Substitutions in a nanobody against a Planctomycetota carrier domain-containing protein

The target was a carrier domain-containing protein from Planctomycetota, possibly just one domain of it: MSNQVIDASTILSWLQNRISQELGCTVDEVDFDQPLDLLGLDSVSLLWIAGELAEWLKIEITTSMVFEDTSLPVLSQKTYALYVASNSAT

The starting nanobody, numbered sequentially rather than by an antibody scheme, was: DVQLVESGGGVVQPGGSLRLSCVASGYTFGIPLMGWYRQAPGKEREKVAHITSAGATKYADSAKGRFTISRDESKNTVYLQMNSLRPEDTAAYYCRALAGDTLISYWGQGTLVTVSS

Backbone model:
């Protein structure tokens, strides 16, 4: 069975887990509704994580997209939109 | 296109040291964000360390105090000095560069490190 149904929720879960690993804590210890720059994650680490996300989904993620004063749920939705656009190449 | 070539892997006893090198080429601006990842058998690839163009470094908890990342811009090379090696450090080590406004990732082919008695 395929477990790789990728949607905005799957992307959000991936980001939450990856950011928690970078911070050295559990997912439940972080308020992911805050803006990204308030999570305690430095900007360089965020770029590394965004690059991992881009490679996983085979999409382009820009530095401006990452540094728009946004939250993780918003980033997940934007990322999913890019993913859908790249896979619906018609 | 950016190309990365790792070297310096090998077999070493616990407590030993190795220095990995990653030579970068094919880019048109300064050295991008550079880092080291590793993948042990049966495990997912994990970030070990990174270094910025300004020389700022960050390490995974498993590497702190034992590993040192550094760079030599004149040689377009990033190093990972690994000291006090343990069997759990056994893995394929990969150099990664993150470059450009679109966060494109480049990977080397990997170099194998085996820590065993």
């Amino acid at each position: 069975m395929s477990n790789q149904v990728i949607d905005a929720s799957t992307i959000l879960s991936w980001l939450q887990n990856r950011i928690s690993q970078e911070l050295g804590c559990t997912v439940d210890e972080v308020d992911f509704d805050q803006p990204l720059d308030l999570l305690g994650l430095d900007s360089v680490s965020l770029l590394w994580i965004a690059g991992e996300l881009a490679e996983w989904l085979k999409i382009e993620i820009t530095t401006s997209m990452v540094f728009e004063d946004t939250s993780l749920p918003v980033l997940s939705q934007k990322t999913y939109a890019l993913y859908v656009a790249s896979n619906s190449a018609t | 296109d950016v190309q990365l070539v790792e070297s310096g892997g090998g077999v070493v006893q616990p407590g030993g040291s190795l220095r990995l090198s990653c030579v970068a080429s094919g880019y048109t601006f300064g050295i991008p964000l550079m880092g080291w990842y590793r993948q042990a058998p049966g495990k997912e690839r994990e970030k070990v360390a990174h270094i910025t163009s300004a020389g700022a470094t960050k390490y995974a908890d498993s590497a702190k105090g034992r590993f040192t990342i550094s760079r030599d811009e004149s040689k377009n090379t990033v190093y990972l000095q690994m000291n006090s090696l343990r069997p759990e450090d056994t893995a394929a080590y990969y150099c990664r560069a993150l470059a450009g406004d679109t966060l494109i990732s480049y990977w080397g082919q990997g170099t194998l490190v085996t820590v065993s008695s």

All structures and binding outcomes here are computed predictions, with no measurements behind them.

The first variant was R96Y, in the binder's CDR3. The arginine lay against target W48, hydrogen-bonded to the backbone of G51 and formed salt bridges with E52 and E55. With R96Y in the sequence, predicted affinity was lower than for the starting design. No reliable pose emerged, and a likely reason is that tyrosine has no positive charge to offer the two glutamates.

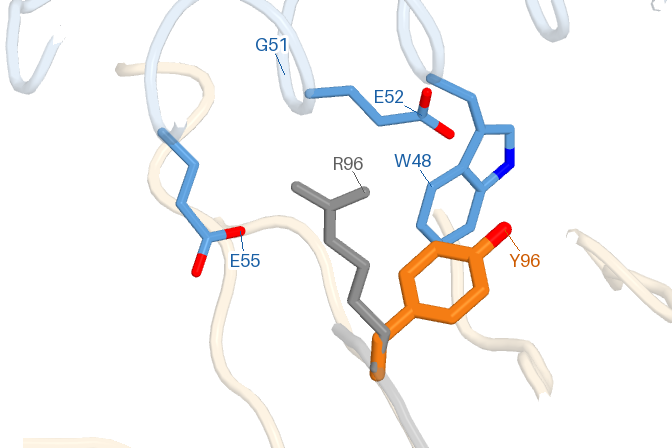
R96Y laid onto the earlier design's pose, with the old side chain gray, the new one orange, and target W48, G51, E52 and E55 blue. The close-ups each come from a single predicted structure, whose polar contacts are dashed; the description keeps to bonds found in a majority of the models.

S105K replaced a CDR3 serine that grazed target G51 and E55. The computed change in binding was a decrease, and the binder could not be placed with confidence. Lysine might seem a natural partner for E55, but nearby acid was apparently not enough to make this a good site for a positive charge.

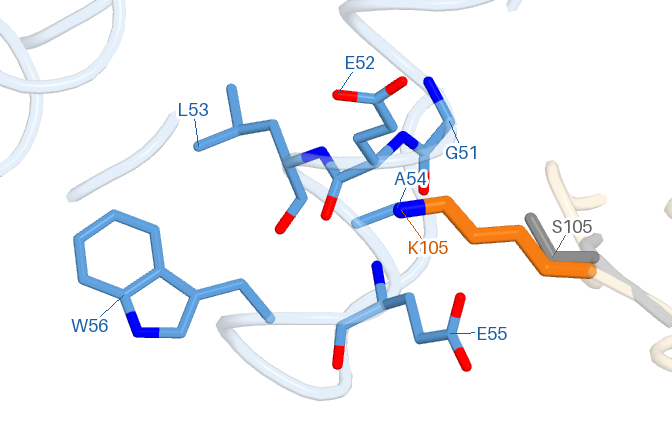
S105K laid onto the earlier design's pose, near target G51, E52, A54 and E55.

D101E lengthened a CDR3 residue whose backbone hydrogen-bonded to the backbone of target T63. For this binder, the substitution was predicted to be roughly neutral, and it was not kept. Glutamate made the same bond, as might be expected of a contact that does not use the side chain.

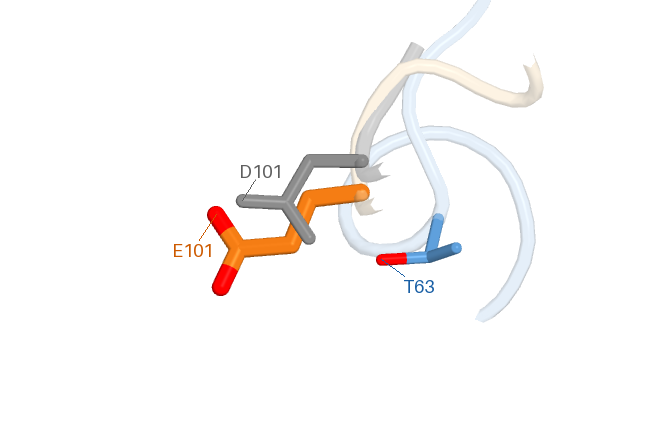
D101E beside target T63.

M34I changed a CDR1 methionine that only brushed target W48. When it was introduced, modelled binding stayed about the same, so the starting design remained the best so far. Isoleucine was just as marginal a contact, suggesting that this side chain contributed little to the interface.

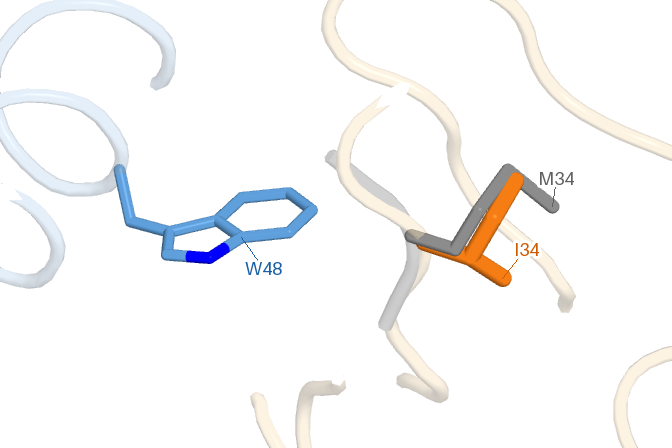
M34I near target W48.

P32I replaced a CDR1 proline that had no consistent contact with the target. Once it was in place, predicted affinity was higher, and this became the best design so far. The isoleucine only skimmed target L47, but other contacts shifted. Binder L103 gained a backbone-to-backbone hydrogen bond with target I61, and binder Y37 and R96 gained hydrogen bonds to target W48. Binder H50 lost its own bond to W48, while R96 lost its links to G51 and E55. A small hydrophobic addition, together with release of the proline's backbone constraint, may have let the binder settle differently.

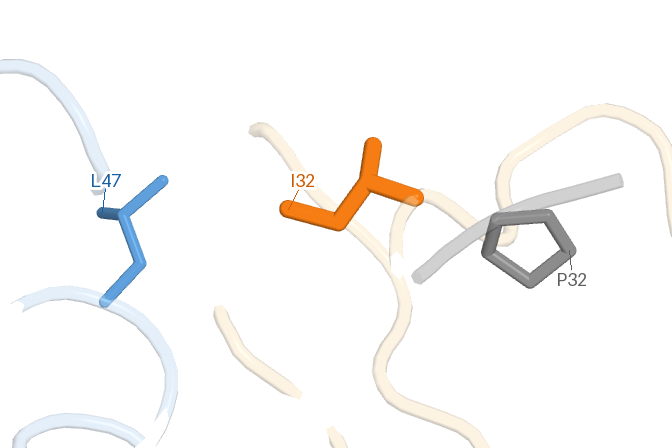
P32I beside target L47.

Next came G35F/G100S/S105F. Binder G35 in CDR1 had slight contact with target W48, G100 in CDR3 with T63, and S105 with G51 and E55. The predicted change in binding was an increase, and all three were carried forward. Both phenylalanines rested against target W48, with F105 also covering G51 and E52, while S100 stayed peripheral. Binder I32 now sat firmly against target L47 and R96 recovered its salt bridge with E55, although Y37 lost contacts with W48 and E52. Burying more of the tryptophan is a plausible explanation, but no single substitution can be credited.

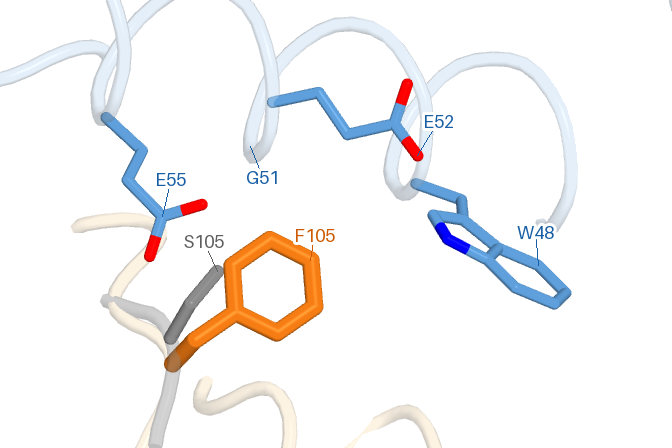
S105F among target W48, G51, E52 and E55.

I32F enlarged the binder residue that leaned on target L47. For this binder, it was predicted to hinder binding severely, and no dependable pose was found. The rigid ring was probably too bulky for a space that suited isoleucine.

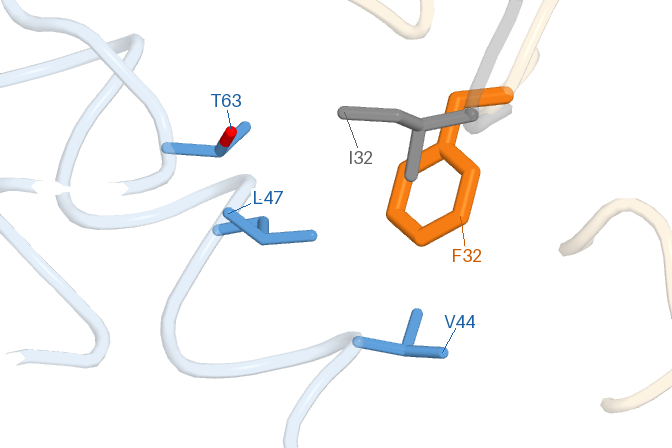
I32F near target V44, L47 and T63.

S100R/T102A/F105L altered CDR3 in three places. S100 grazed target T63, T102 lay against E60, and F105 covered W48, G51 and E52. With these introduced, computed binding weakened greatly, leaving no trustworthy arrangement of the two chains. Smaller side chains at 102 and 105 may have given up useful surface, or the arginine may have been hard to accommodate; the effects could not be separated.

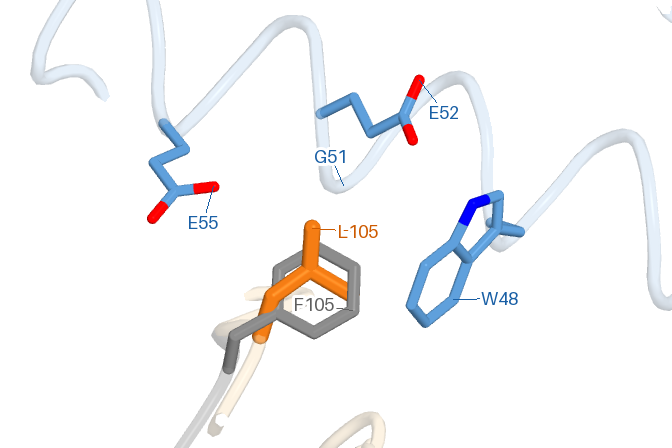
F105L with target W48, G51, E52 and E55.

L33F/F105W enlarged two of the binder's neighbours of target W48. L33 in CDR1 also touched V44, and F105 also touched G51 and E52. Once both were in the sequence, predicted affinity was far lower, and the pose was uncertain. Crowding around the target's tryptophan seems likely, though either ring could have been responsible.

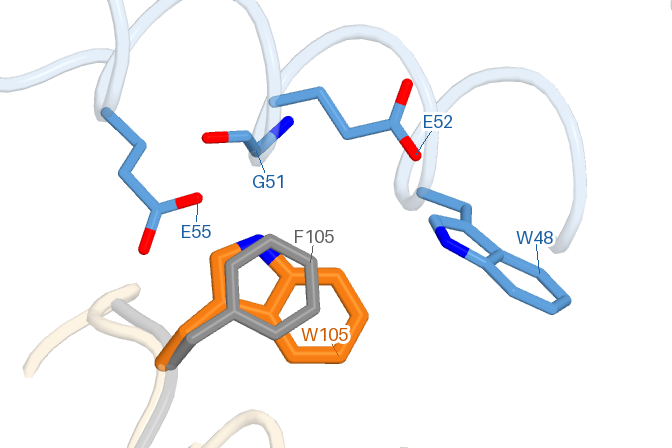
F105W laid onto the earlier design's pose, by target W48, G51, E52 and E55.

L33M/D101E combined a different replacement for the leucine against target V44 and W48 with another try at the aspartate backbone-bonded to T63. The modelled change in binding was an increase, making this the best design so far. Both new residues kept their predecessors' contacts, while binder L98 came against target W48 and L103 reached T62. Flexible methionine may have allowed a closer fit. Since D101E had been neutral alone, L33M is the likelier contributor, but that test was in an earlier design and does not settle the question.

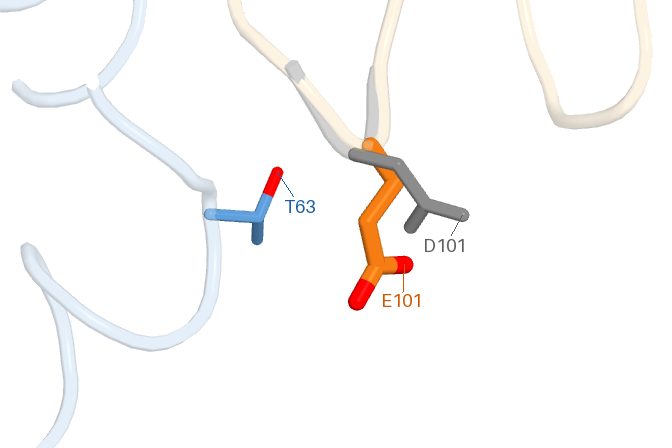
D101E next to target T63.

F35H/E101A changed the binder's ring at 35, which rested on target W48, and the glutamate whose backbone bonded to T63. For this binder, the pair was predicted to be very damaging, and it gave no credible pose. Histidine is smaller and more polar than phenylalanine and may have been a poorer partner for the tryptophan. Alanine can still make a backbone bond, but loss of the acidic side chain could also have mattered.

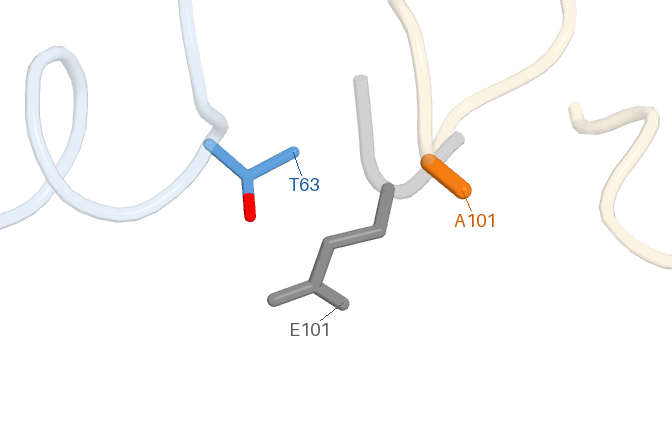
E101A near target T63.

R96L/S100V put hydrophobic residues in place of the arginine paired with target E55 and the serine at the fringe of T63. When they were introduced, binding was expected to weaken sharply, and the complex was poorly defined. As with R96Y, the charge at 96 was gone, which supports a role for the salt bridge, although the valine may share the blame.

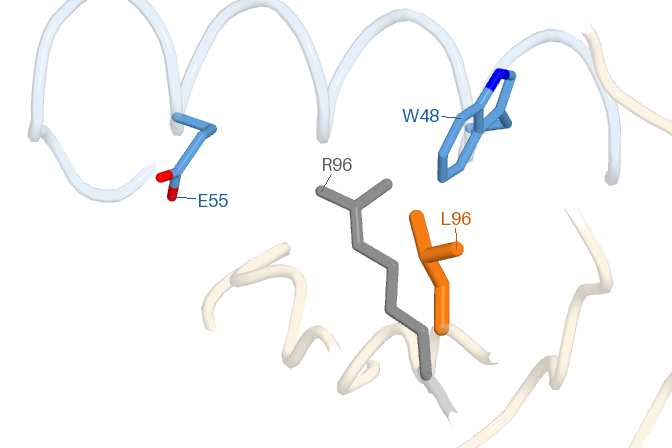
R96L with target W48 and E55.

T52R/L103Y replaced the binder's CDR2 threonine, which touched target V44, and the CDR3 leucine nestled among target L47, A50, I61 and T62 and backbone-bonded to I61. With both in the sequence, predicted affinity was much lower, and no convincing pose remained. Each put a larger side chain with a polar or charged end against mostly nonpolar surface, so either could have spoiled the fit.

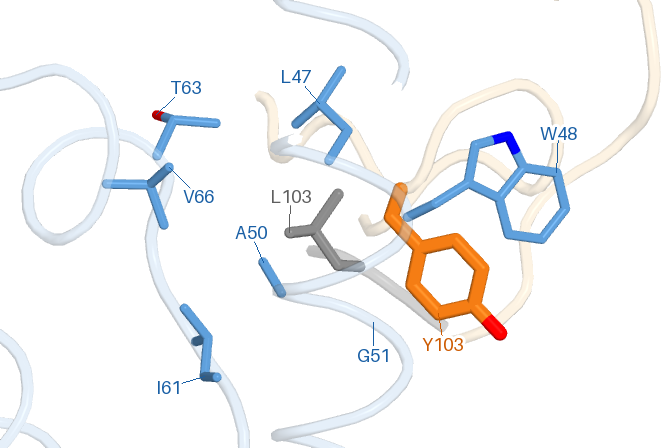
L103Y amid target L47, A50, I61, T63 and V66.

M33W/E101N changed the methionine against target V44 and W48 and the glutamate backbone-bonded to T63. The computed change in binding was a large decrease, with no well-supported placement of the binder. This echoed the variant containing L33F and suggests little room for a ring at 33. However, it also removed the acid at 101, as E101A had, so the cause stayed ambiguous.

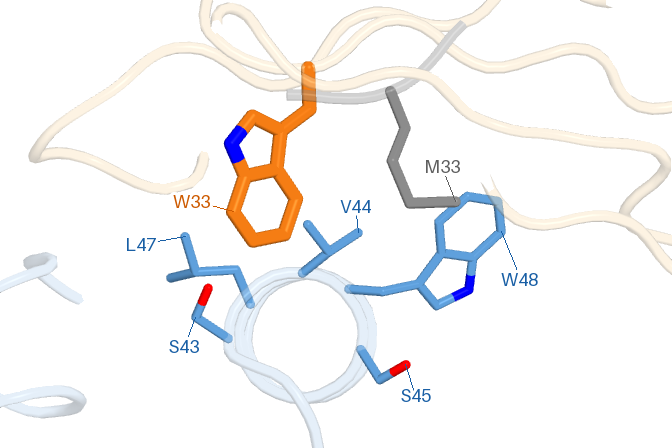
M33W near target V44, L47 and W48.

I32A trimmed the binder's isoleucine beside target L47. For this binder, it was predicted to hinder binding. Alanine made only glancing contact with target V44 and L47. Binder L98 picked up L47, but CDR3 lost the backbone bond from E101 to target T63, along with the contacts of T102 with E60 and L103 with A50. Alongside I32F, this suggests that a medium-sized side chain at 32 helped keep the neighbouring loop seated.

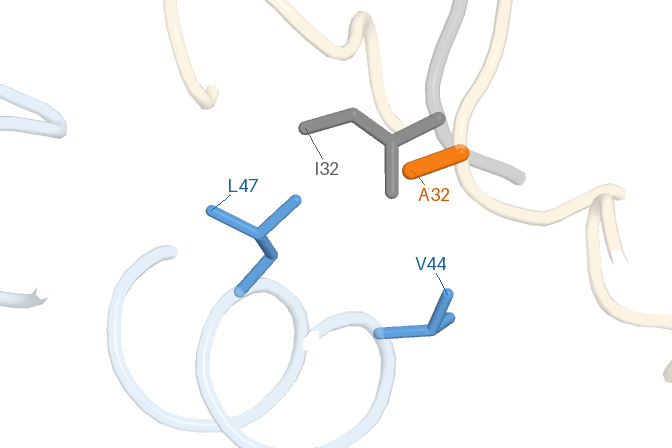
I32A with target V44 and L47.

I32L/T102V/L103V made three conservative changes, at binder residues touching target L47, target E60 and the patch formed by L47, A50, I61 and T62, respectively. When they were introduced, modelled binding weakened greatly. Yet all three kept the same partners, the backbone bond to I61 survived, and the binder's framework K47 gained contact with target W48. The contacts do not explain this result.

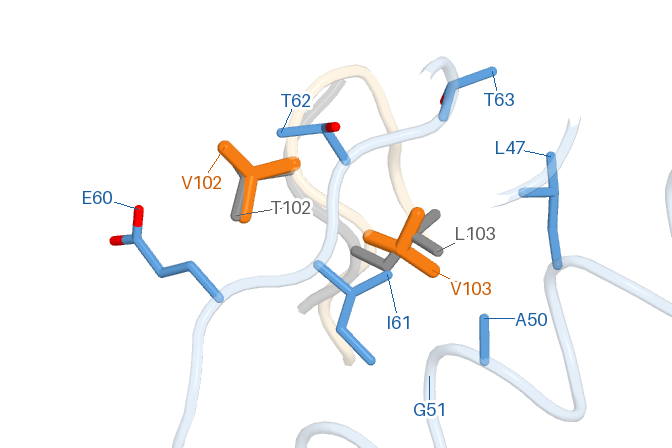
L103V and T102V with target L47, A50, E60, I61 and T62.

L98G removed a CDR3 side chain that lay against target W48. Once it was in the sequence, predicted affinity was far lower, and the binder had no reliable pose. Glycine probably both left a gap beside the tryptophan and loosened the loop.

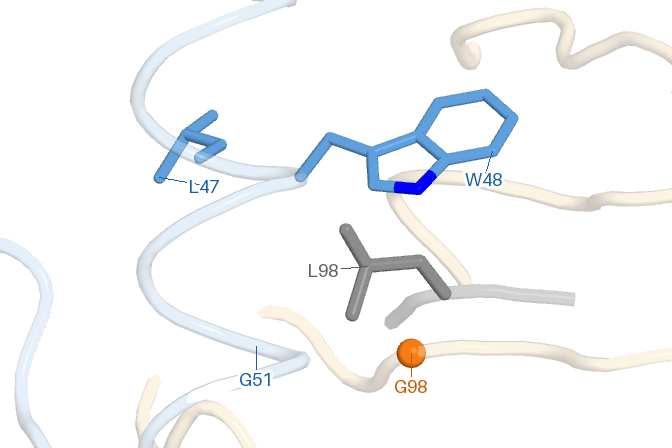
L98G near target L47, W48 and G51.

The best design overall carried P32I/L33M/G35F/G100S/D101E/S105F. It was predicted to bind far better than the starting design, with moderate confidence in its modelled interface.

Its sequence was: DVQLVESGGGVVQPGGSLRLSCVASGYTFGIIMMFWYRQAPGKEREKVAHITSAGATKYADSAKGRFTISRDESKNTVYLQMNSLRPEDTAAYYCRALASETLIFYWGQGTLVTVSS

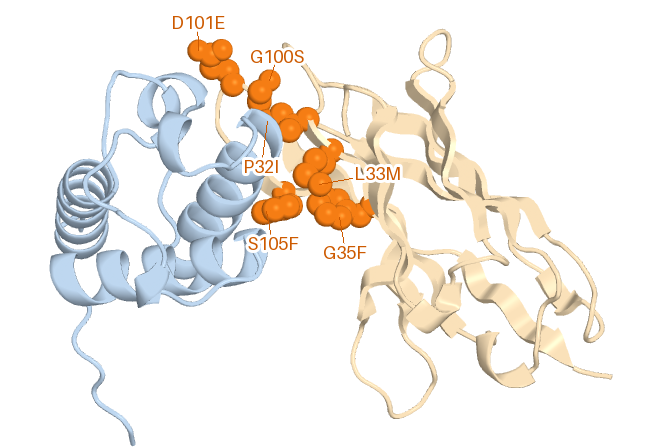
The final complex, with the target pale blue, the binder pale orange and the side chains that differ from the start as orange spheres.

For this target, the predictions favor a close, largely hydrophobic fit around the helix bearing V44, L47 and W48. Target W48 is the centre, surrounded by binder M33, F35, H50, L98 and F105, while binder M33 and T52 cover V44. Binder position 32 appears to want isoleucine against target L47, and 103 a leucine among L47, A50, I61 and T62. At the edges, the predictions favor arginine at binder 96 opposite target E55, T102 against E60, and a CDR3 backbone able to bond with target I61 and T63. Aspartate and glutamate both served at binder 101.

The single substitutions argue against tyrosine at binder 96, lysine at 105, glycine at 98, and either alanine or phenylalanine at 32. Less certainly, because they came in combinations, the predictions disfavor rings at 33, histidine at 35, larger polar residues at 52 or 103, loss of the acid at 101, and swapping F105 for leucine or tryptophan. Even conservative changes call for caution, since a variant could keep its contacts and still be predicted to bind much more weakly.